Reading an antibody interface on a peptidase M41 domain-containing protein

The target, from Methylohalomonas lacus: MERSRQGYVDIELTAWHEAAHAVVALHHRRPVQDIRVSTRLPGDGCTRLGPRMRWPVFEPTPGNIRAVWLQTLAKYQADIRIFLAGPLAEAKLLATPLRSLGARSDLQRAERCHDFLVDAYRYLSRYCALPKPLPADWLACERRYTRRLVARPRHWQAIGAVAAALLRQRQVHAVELTALIQSALDSHRSDRTMGLFMS

The starting antibody Fv: VH: EVQLQESGTELVKPGASVKISCKASGYTFTSSLMHWVKQRPEQGLEWIGYIIPSNGATKYNEKFKVKATLTADQSSSTAYMQLNSLTSEDSAVYFCKRRLLSLDAPEYWGQGTTLTVSS VL: DIELTQSPSSLSASLGGKVTITCKASQDIDYFLGWYQHKPGKGPRLLIHYASNLAPGIPSRFRGSGSGRDYSFSISNLEGGDIATYYCLQTDSGFTFGGGTKLEIK

In silico complex, binder last:
Amino acid sequence: MERSRQGYVDIELTAWHEAAHAVVALHHRRPVQDIRVSTRLPGDGCTRLGPRMRWPVFEPTPGNIRAVWLQTLAKYQADIRIFLAGPLAEAKLLATPLRSLGARSDLQRAERCHDFLVDAYRYLSRYCALPKPLPADWLACERRYTRRLVARPRHWQAIGAVAAALLRQRQVHAVELTALIQSALDSHRSDRTMGLFMS
Amino acid sequence: EVQLQESGTELVKPGASVKISCKASGYTFTSSLMHWVKQRPEQGLEWIGYIIPSNGATKYNEKFKVKATLTADQSSSTAYMQLNSLTSEDSAVYFCKRRLLSLDAPEYWGQGTTLTVSS
Amino acid sequence: DIELTQSPSSLSASLGGKVTITCKASQDIDYFLGWYQHKPGKGPRLLIHYASNLAPGIPSRFRGSGSGRDYSFSISNLEGGDIATYYCLQTDSGFTFGGGTKLEIK
């Protein structure tokens, strides 16, 4: 018997976790091929992303280095947010801080992406001054940004809709996934025609 | 149909312990959290805690951390709450509930267990 | 530990009228707030989740709104069946019910 998680995630939490990855990936225009949850073990789920754009393989020059940095930052920032989204949705459902979840592979992946960005910035900045430096609190800011993104009513409703579909079907492919997310976003938009502070 | 069947009304003496049960049916017991809520007329609703039935992990309201112990038995699809060192303050109706605040799914509550602590 | 201050503790209103109940959190709770109706002899009933979303089967005369620390709930076109105690619940950090609002209809 093999556990993919440390024993405190059930299949509903896993479905929300994977749905959050998918919704945040779509928000950042990262393709999602499918998402699934295992019926075999609680906590066993997967969001399968499409190919990441490859890093250009060429010598840095003053003419291209800023563009290379900005492309690299954009790709890895999106991936960091996608990885953080799963644990952040789970933490919200459990009404607990992210740090209380214990070890998660998604958090480790986000940290490795951040380490890569730090190294890339240091390397590329040898050639010229770069835009958008990485301050010491950069990853903490990305966690706060992603937490707010997941918590936005439109996004939270989309995550819930995808999670419900995943629980019924155990797997959702790209075409249906995109349709579910768009339908949930459109429904929420239409439901906000009057301010509820009309007291 | 999803049903949560709680154990019946309990009359107990101060200082004793009681174990309230919540039997789930109509869904996979390990698929969602089970919450416990205390209801008193003058104090309203208080969240006690939840249990994750698949692994027994729990989270408690700090007020109840010593008072209550939550467990689950997967083989019988039953969640339990043990209340210790009973006082008159523990006289209340206790509800089990399948997860709190959900999109796209109805909420399901047990019928409530009335606990009376008196000498 | 997040505290919820629910106001008022009781209300009286006329059939067909409108009431508003407020819930203030001790910190930003990022829309993770719901509203429950509780009638004697029955379990609580979810009305609004995620600050503003109607629960399944709840009529649109029930409305929720707010952000940050400050949330409101209203019932329009009051009916006799709306006599109940109403509670907010935050789920951002732990689970905390508000103190409740007892609604009476004349």

Prefixes H: and L: mark the antibody's heavy and light chains, each numbered sequentially; unprefixed residues are the target's. The site is mostly helical. Initially the heavy chain meets Glu12, Leu13, Trp16 and Leu94, while the light chain meets Lys92, Ala95 and the stretch from Arg147 to Trp156.

Every structure and binding effect here is computed, not measured. Each mutant is built on, and compared with, the best design so far, called the incumbent.

Problem: Summarise the predicted binding consequence of threonine in place of L:Asn53, serine in place of L:Thr91 and asparagine in place of L:Ser93.

Solution: Greatly enhanced; this mutant becomes the incumbent. In CDR-L3, L:Asn93 packs against Pro97, where serine only grazed Ala95; the other replacements contribute little contact. The antibody also shifts, pairing CDR-H1's backbone with Gly7 and Val9. No single replacement can take the credit.

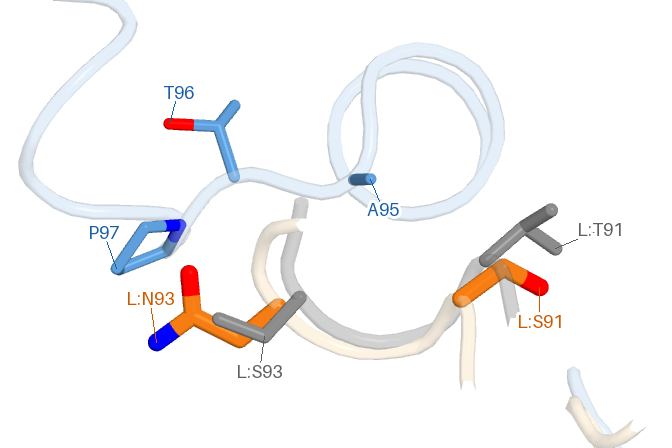
L:Asn93 and L:Ser91 near Ala95 and Pro97, with old side chains gray, new ones orange and target residues blue. Each close-up shows one of several predicted models, with close polar atoms joined by dashes; the discussion ignores those that don't recur across predictions.

Problem: Does predicted binding get worse or better with tryptophan in place of both H:Leu101 and L:Asn93?

Solution: Much worse, so the incumbent stays. The CDR-H3 leucine nestles against Glu12, Leu13 and Leu93, and the asparagine against Pro97. The mutant has no reliable modelled placement; either bulky ring may overcrowd its spot.

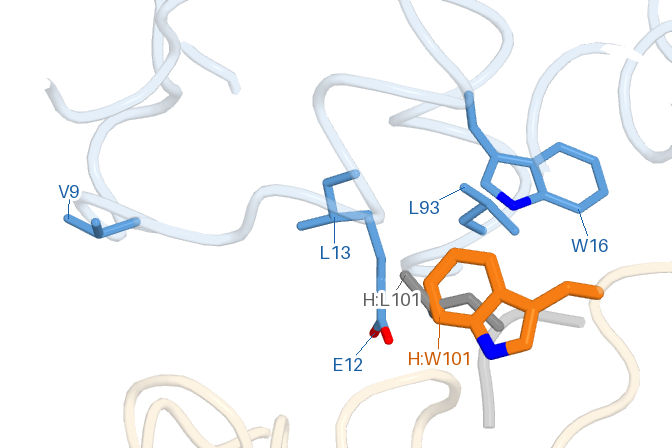
H:Trp101 near Glu12, Leu13 and Leu93.

Problem: Is predicted binding preserved with isoleucine in place of H:Leu103, asparagine in place of H:Asp104 and tyrosine in place of L:Phe95?

Solution: No, it falls sharply, and the mutant is dropped. H:Leu103 rests on Trp16 and L:Phe95 on Ala95, while H:Asp104 has no lasting contact. With the mutant's position uncertain, contacts cannot explain why such conservative replacements cost so much.

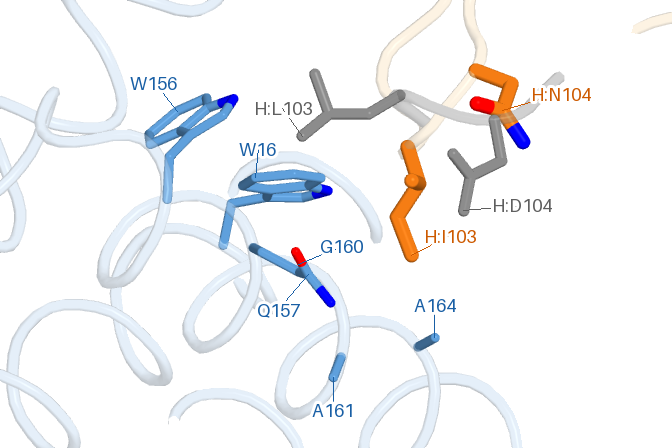
H:Ile103 and H:Asn104 with Trp16, Gln157 and Gly160.

Problem: Do tryptophan in place of L:Asp30 and lysine in place of L:Tyr31 improve predicted binding?

Solution: No, they make it far worse and are discarded. In CDR-L1, the aspartate forms salt bridges with Lys92 and Arg147, and the tyrosine covers Pro153. No dependable pose emerges, perhaps because bulk and positive charge suit this basic patch poorly.

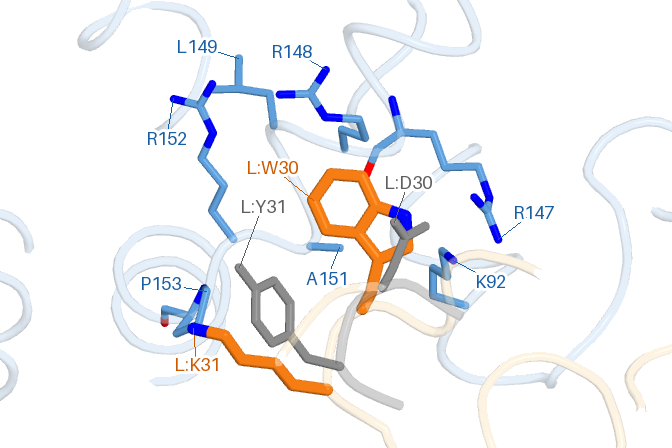
L:Trp30 and L:Lys31, laid onto the incumbent's pose, near Lys92, Arg147 and Pro153.

Problem: Do glutamate in place of H:Leu101 and isoleucine in place of H:Asp104 strengthen predicted binding?

Solution: No, it gets much weaker, and the incumbent stands. The mutant finds no convincing placement. The aspartate has no steady contact to lose, but glutamate would put a charge against two target leucines and beside Glu12, plausibly a poor match.

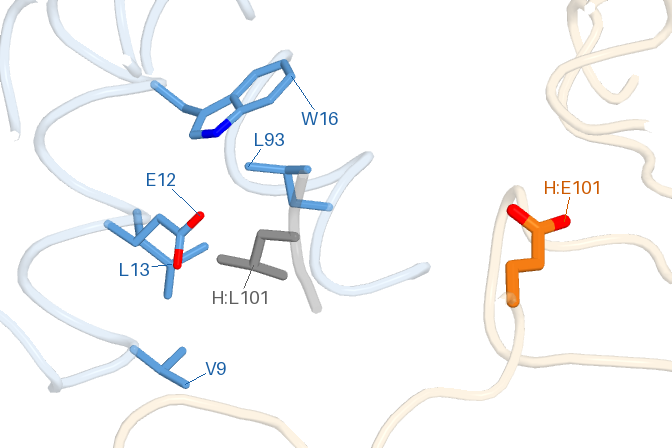
H:Glu101, laid onto the incumbent's pose, near Glu12, Leu13 and Leu93.

Problem: Summarise the expected effect on binding of lysine in place of H:Leu101 and aspartate in place of L:Phe32.

Solution: Greatly reduced; neither is kept. Charges replace both the leucine's packing and the CDR-L1 ring lying against Lys92 and Trp156, and no trustworthy pose results. H:101 may need a medium-sized hydrophobic side chain, though its replacements all come with other changes.

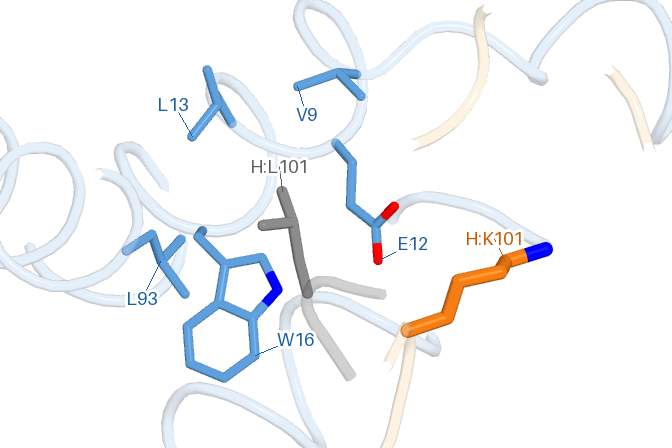
H:Lys101, laid onto the incumbent's pose, near Glu12, Leu13 and Leu93.

Problem: Is binding expected to get worse or better with arginine in place of H:Ala57?

Solution: Better, most likely, making this the incumbent. Neither side chain at this CDR-H2 position touches the target steadily, so direct contacts do not explain the gain. Nearby, H:Ser54 and H:Asn55 gain hydrogen bonds to Asp10, while H:Ser31 trades Gly7 for Arg5.

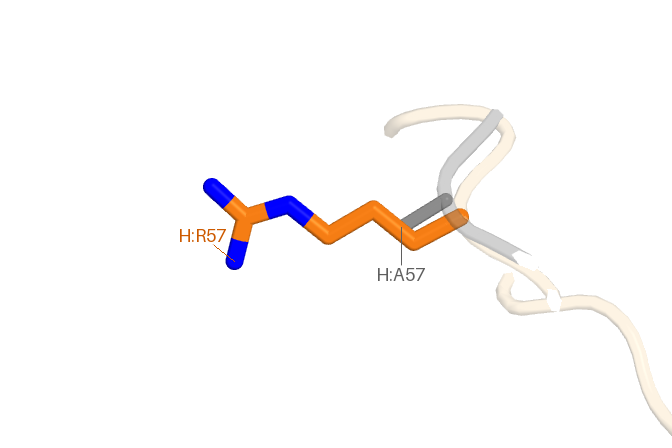
H:Arg57, with no target residue close enough to draw.

Problem: Is predicted binding preserved with leucine in place of L:Asp30 and tyrosine in place of L:Phe95?

Solution: Yes, essentially unchanged, so the incumbent remains. Leucine gives up the salt bridges and packs against Arg147, Arg148 and Ala151, apparently a fair exchange, since arginine has a hydrocarbon stem. Tyrosine sits on Ala95 as phenylalanine does, suggesting that the earlier loss involving it owes more to H:Ile103 or H:Asn104.

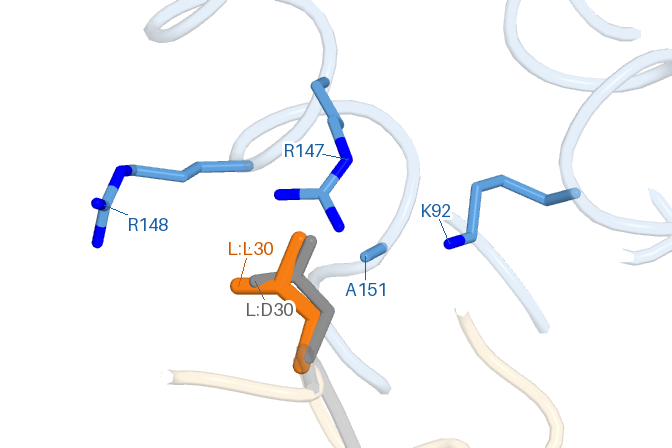
L:Leu30 near Lys92, Arg147, Arg148 and Ala151.

Problem: Does tryptophan in place of each of L:Asp30, L:Tyr31 and L:Gly94 improve predicted binding?

Solution: No, it becomes far worse, and the mutant is rejected. The incumbent uses these positions for salt bridges, Pro153 packing and a backbone hydrogen bond to Ala95, respectively. The mutant cannot be placed reliably; the rings may be too large, particularly where glycine allows a close backbone approach.

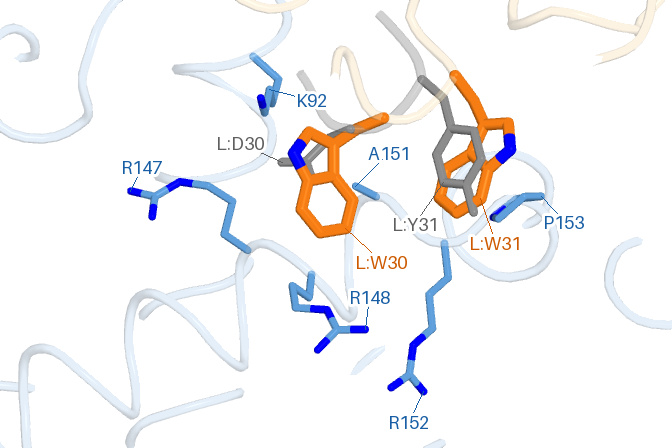
L:Trp30 and L:Trp31 near Arg147, Ala151 and Pro153.

Problem: Do isoleucine in place of H:Leu33 and valine in place of H:Arg98 strengthen predicted binding?

Solution: No, it weakens greatly; the incumbent stays. In CDR-H1, isoleucine brushes Leu94 instead of Val9. In CDR-H3, valine loses arginine's salt bridge to Glu2, along with its unfavorable proximity to Arg5. The antibody shifts and CDR-H1 loses hydrogen bonds to Arg5, Gly7 and Val9, which may explain the decline.

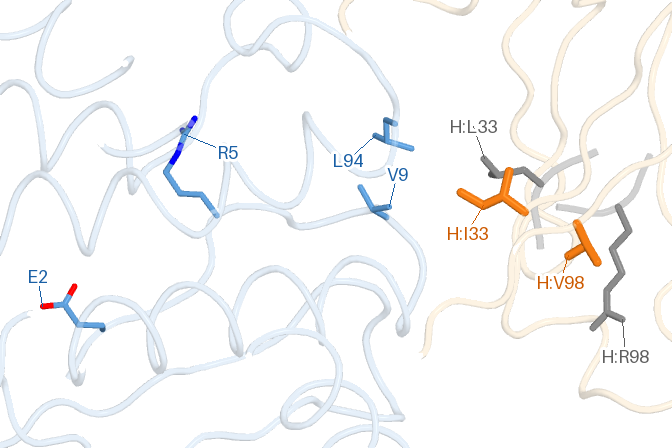
H:Ile33 and H:Val98 with Glu2, Arg5, Val9 and Leu94.

Problem: Summarise the predicted binding consequence of asparagine in place of H:Thr28.

Solution: Essentially unaltered, and it is not adopted. This CDR-H1 threonine hydrogen-bonds to Arg5's backbone; asparagine bonds to those of Gln6 and Gly7 instead, while H:Ser102 loses its bond to Arg5. One polar arrangement seems as good as the other.

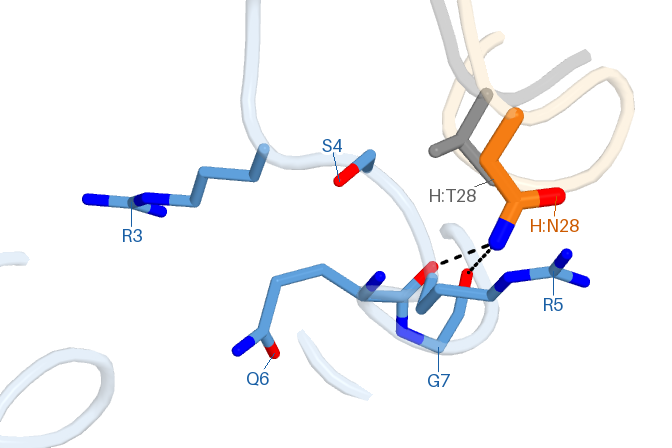
H:Asn28 beside Arg5, Gln6 and Gly7.

Problem: Does predicted binding get worse or better with proline in place of H:Tyr50 and threonine in place of L:Asp28?

Solution: Much worse, so both are dropped. The CDR-H2 tyrosine packs against Leu94 and hydrogen-bonds to its backbone; proline does neither. The CDR-L1 change removes only a glancing contact with Arg148, making the tyrosine the likelier loss.

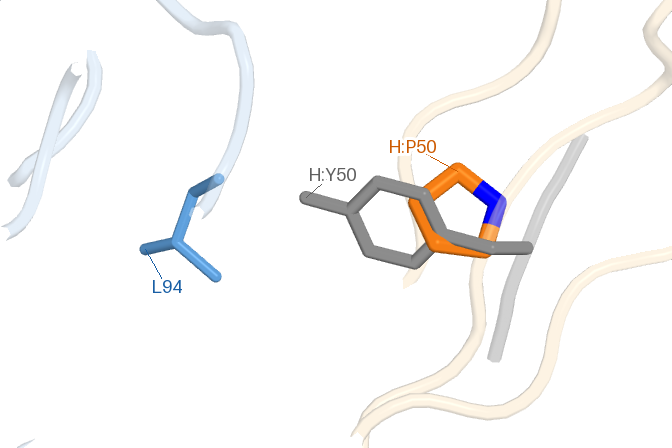
H:Pro50 with Leu94.

Problem: Is predicted binding preserved with leucine in place of L:Asp30 and isoleucine in place of L:Tyr31?

Solution: Preserved and improved, giving a new incumbent. Leucine again swaps salt bridges for packing on Arg147, Arg148 and Ala151. Isoleucine reaches Ala151 and Trp156 as well as tyrosine's Pro153, and CDR-H3 gains contacts with Glu12, Trp16 and Leu93. Since the earlier L:Leu30 mutant is neutral, isoleucine's fit may matter, but it is never tested alone.

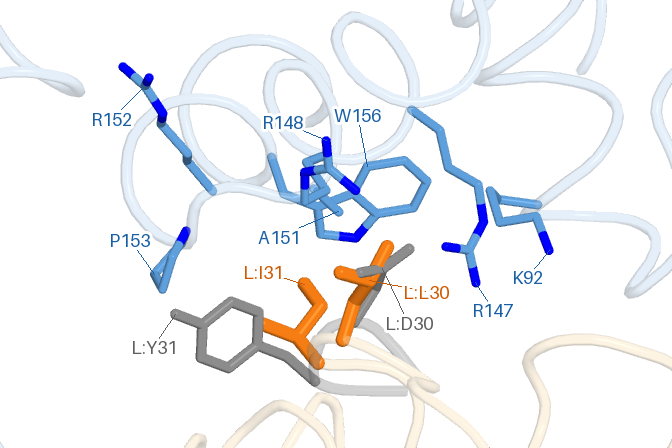
L:Leu30 and L:Ile31 near Arg147, Ala151, Pro153 and Trp156.

Problem: Do leucine in place of H:Ser31, leucine in place of L:Tyr50 and isoleucine in place of L:Ser52 improve predicted binding?

Solution: No, they make it far worse and are discarded. H:Leu31 packs against Tyr8 but loses serine's backbone hydrogen bond to Gly7, and its neighbors lose packing on Tyr8 and Val9. In CDR-L2, L:Leu50 still meets Trp156, while L:52 makes no steady contact either way. Disturbing CDR-H1 is a plausible cause.

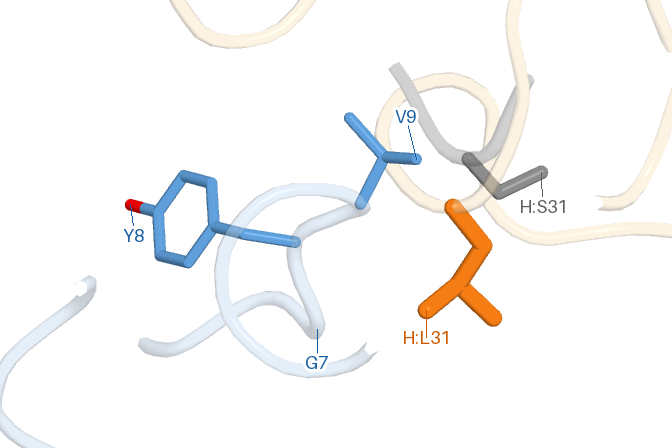
H:Leu31 beside Gly7, Tyr8 and Val9.

Problem: Do valine in place of H:Ser32 and valine in place of L:Ile31 strengthen predicted binding?

Solution: No, it gets much weaker; the incumbent holds. The shorter L:Val31 only skims Ala151, losing Pro153 and Trp156. H:Val32 gains a backbone hydrogen bond to Asp10 where serine grazed Val9, but the antibody shifts and CDR-H1 loses contacts with Tyr8 and Val9. Either replacement could be responsible.

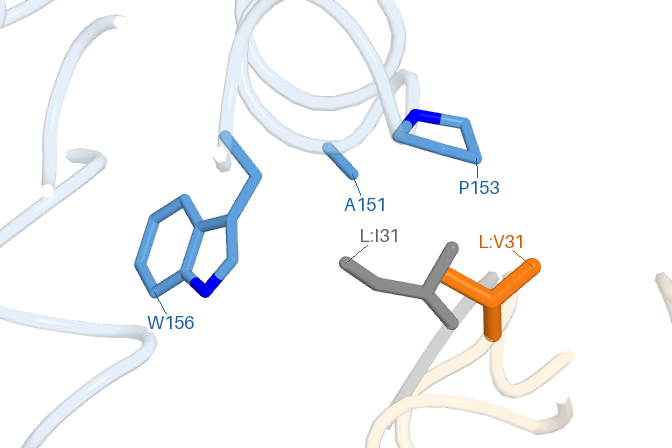
L:Val31 near Ala151, Pro153 and Trp156.

The best design, predicted to bind far better than the start, carries H:Arg57, L:Leu30, L:Ile31, L:Thr53, L:Ser91 and L:Asn93: VH: EVQLQESGTELVKPGASVKISCKASGYTFTSSLMHWVKQRPEQGLEWIGYIIPSNGRTKYNEKFKVKATLTADQSSSTAYMQLNSLTSEDSAVYFCKRRLLSLDAPEYWGQGTTLTVSS VL: DIELTQSPSSLSASLGGKVTITCKASQDILIFLGWYQHKPGKGPRLLIHYASTLAPGIPSRFRGSGSGRDYSFSISNLEGGDIATYYCLQSDNGFTFGGGTKLEIK

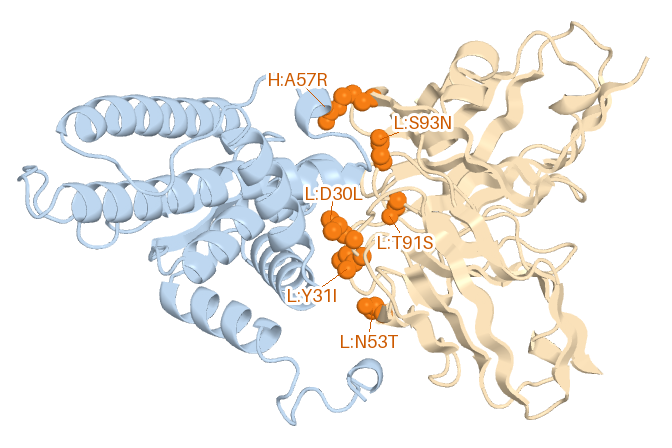
The final complex, target pale blue and antibody pale orange, with changed side chains as orange spheres.

The predictions favor hydrophobic side chains of fitting size: leucine at H:101 against Val9, Leu13 and Leu93, leucine at H:103 against Trp16, and L:Leu30, L:Ile31 and L:Phe32 across the Ala151–Trp156 patch. H:Tyr50 offers Leu94 both a ring and a hydroxyl, and L:Asn93 packs against Pro97.

They also favor small residues where backbones meet, with H:Thr30 and H:Ser31 along Gly7–Val9 and L:Gly94 at Ala95. Polar H:Ser54 and H:Asn55 serve Asp10, and acidic L:Asp92 pairs with Lys92 and Arg147. H:Arg57 helps for unclear reasons, despite lying near the like-charged Arg104.

The predictions argue against tryptophan at the tested contact positions, charges at H:101 or L:32, and changes that loosen CDR-H1, though these warnings all rest on combined replacements.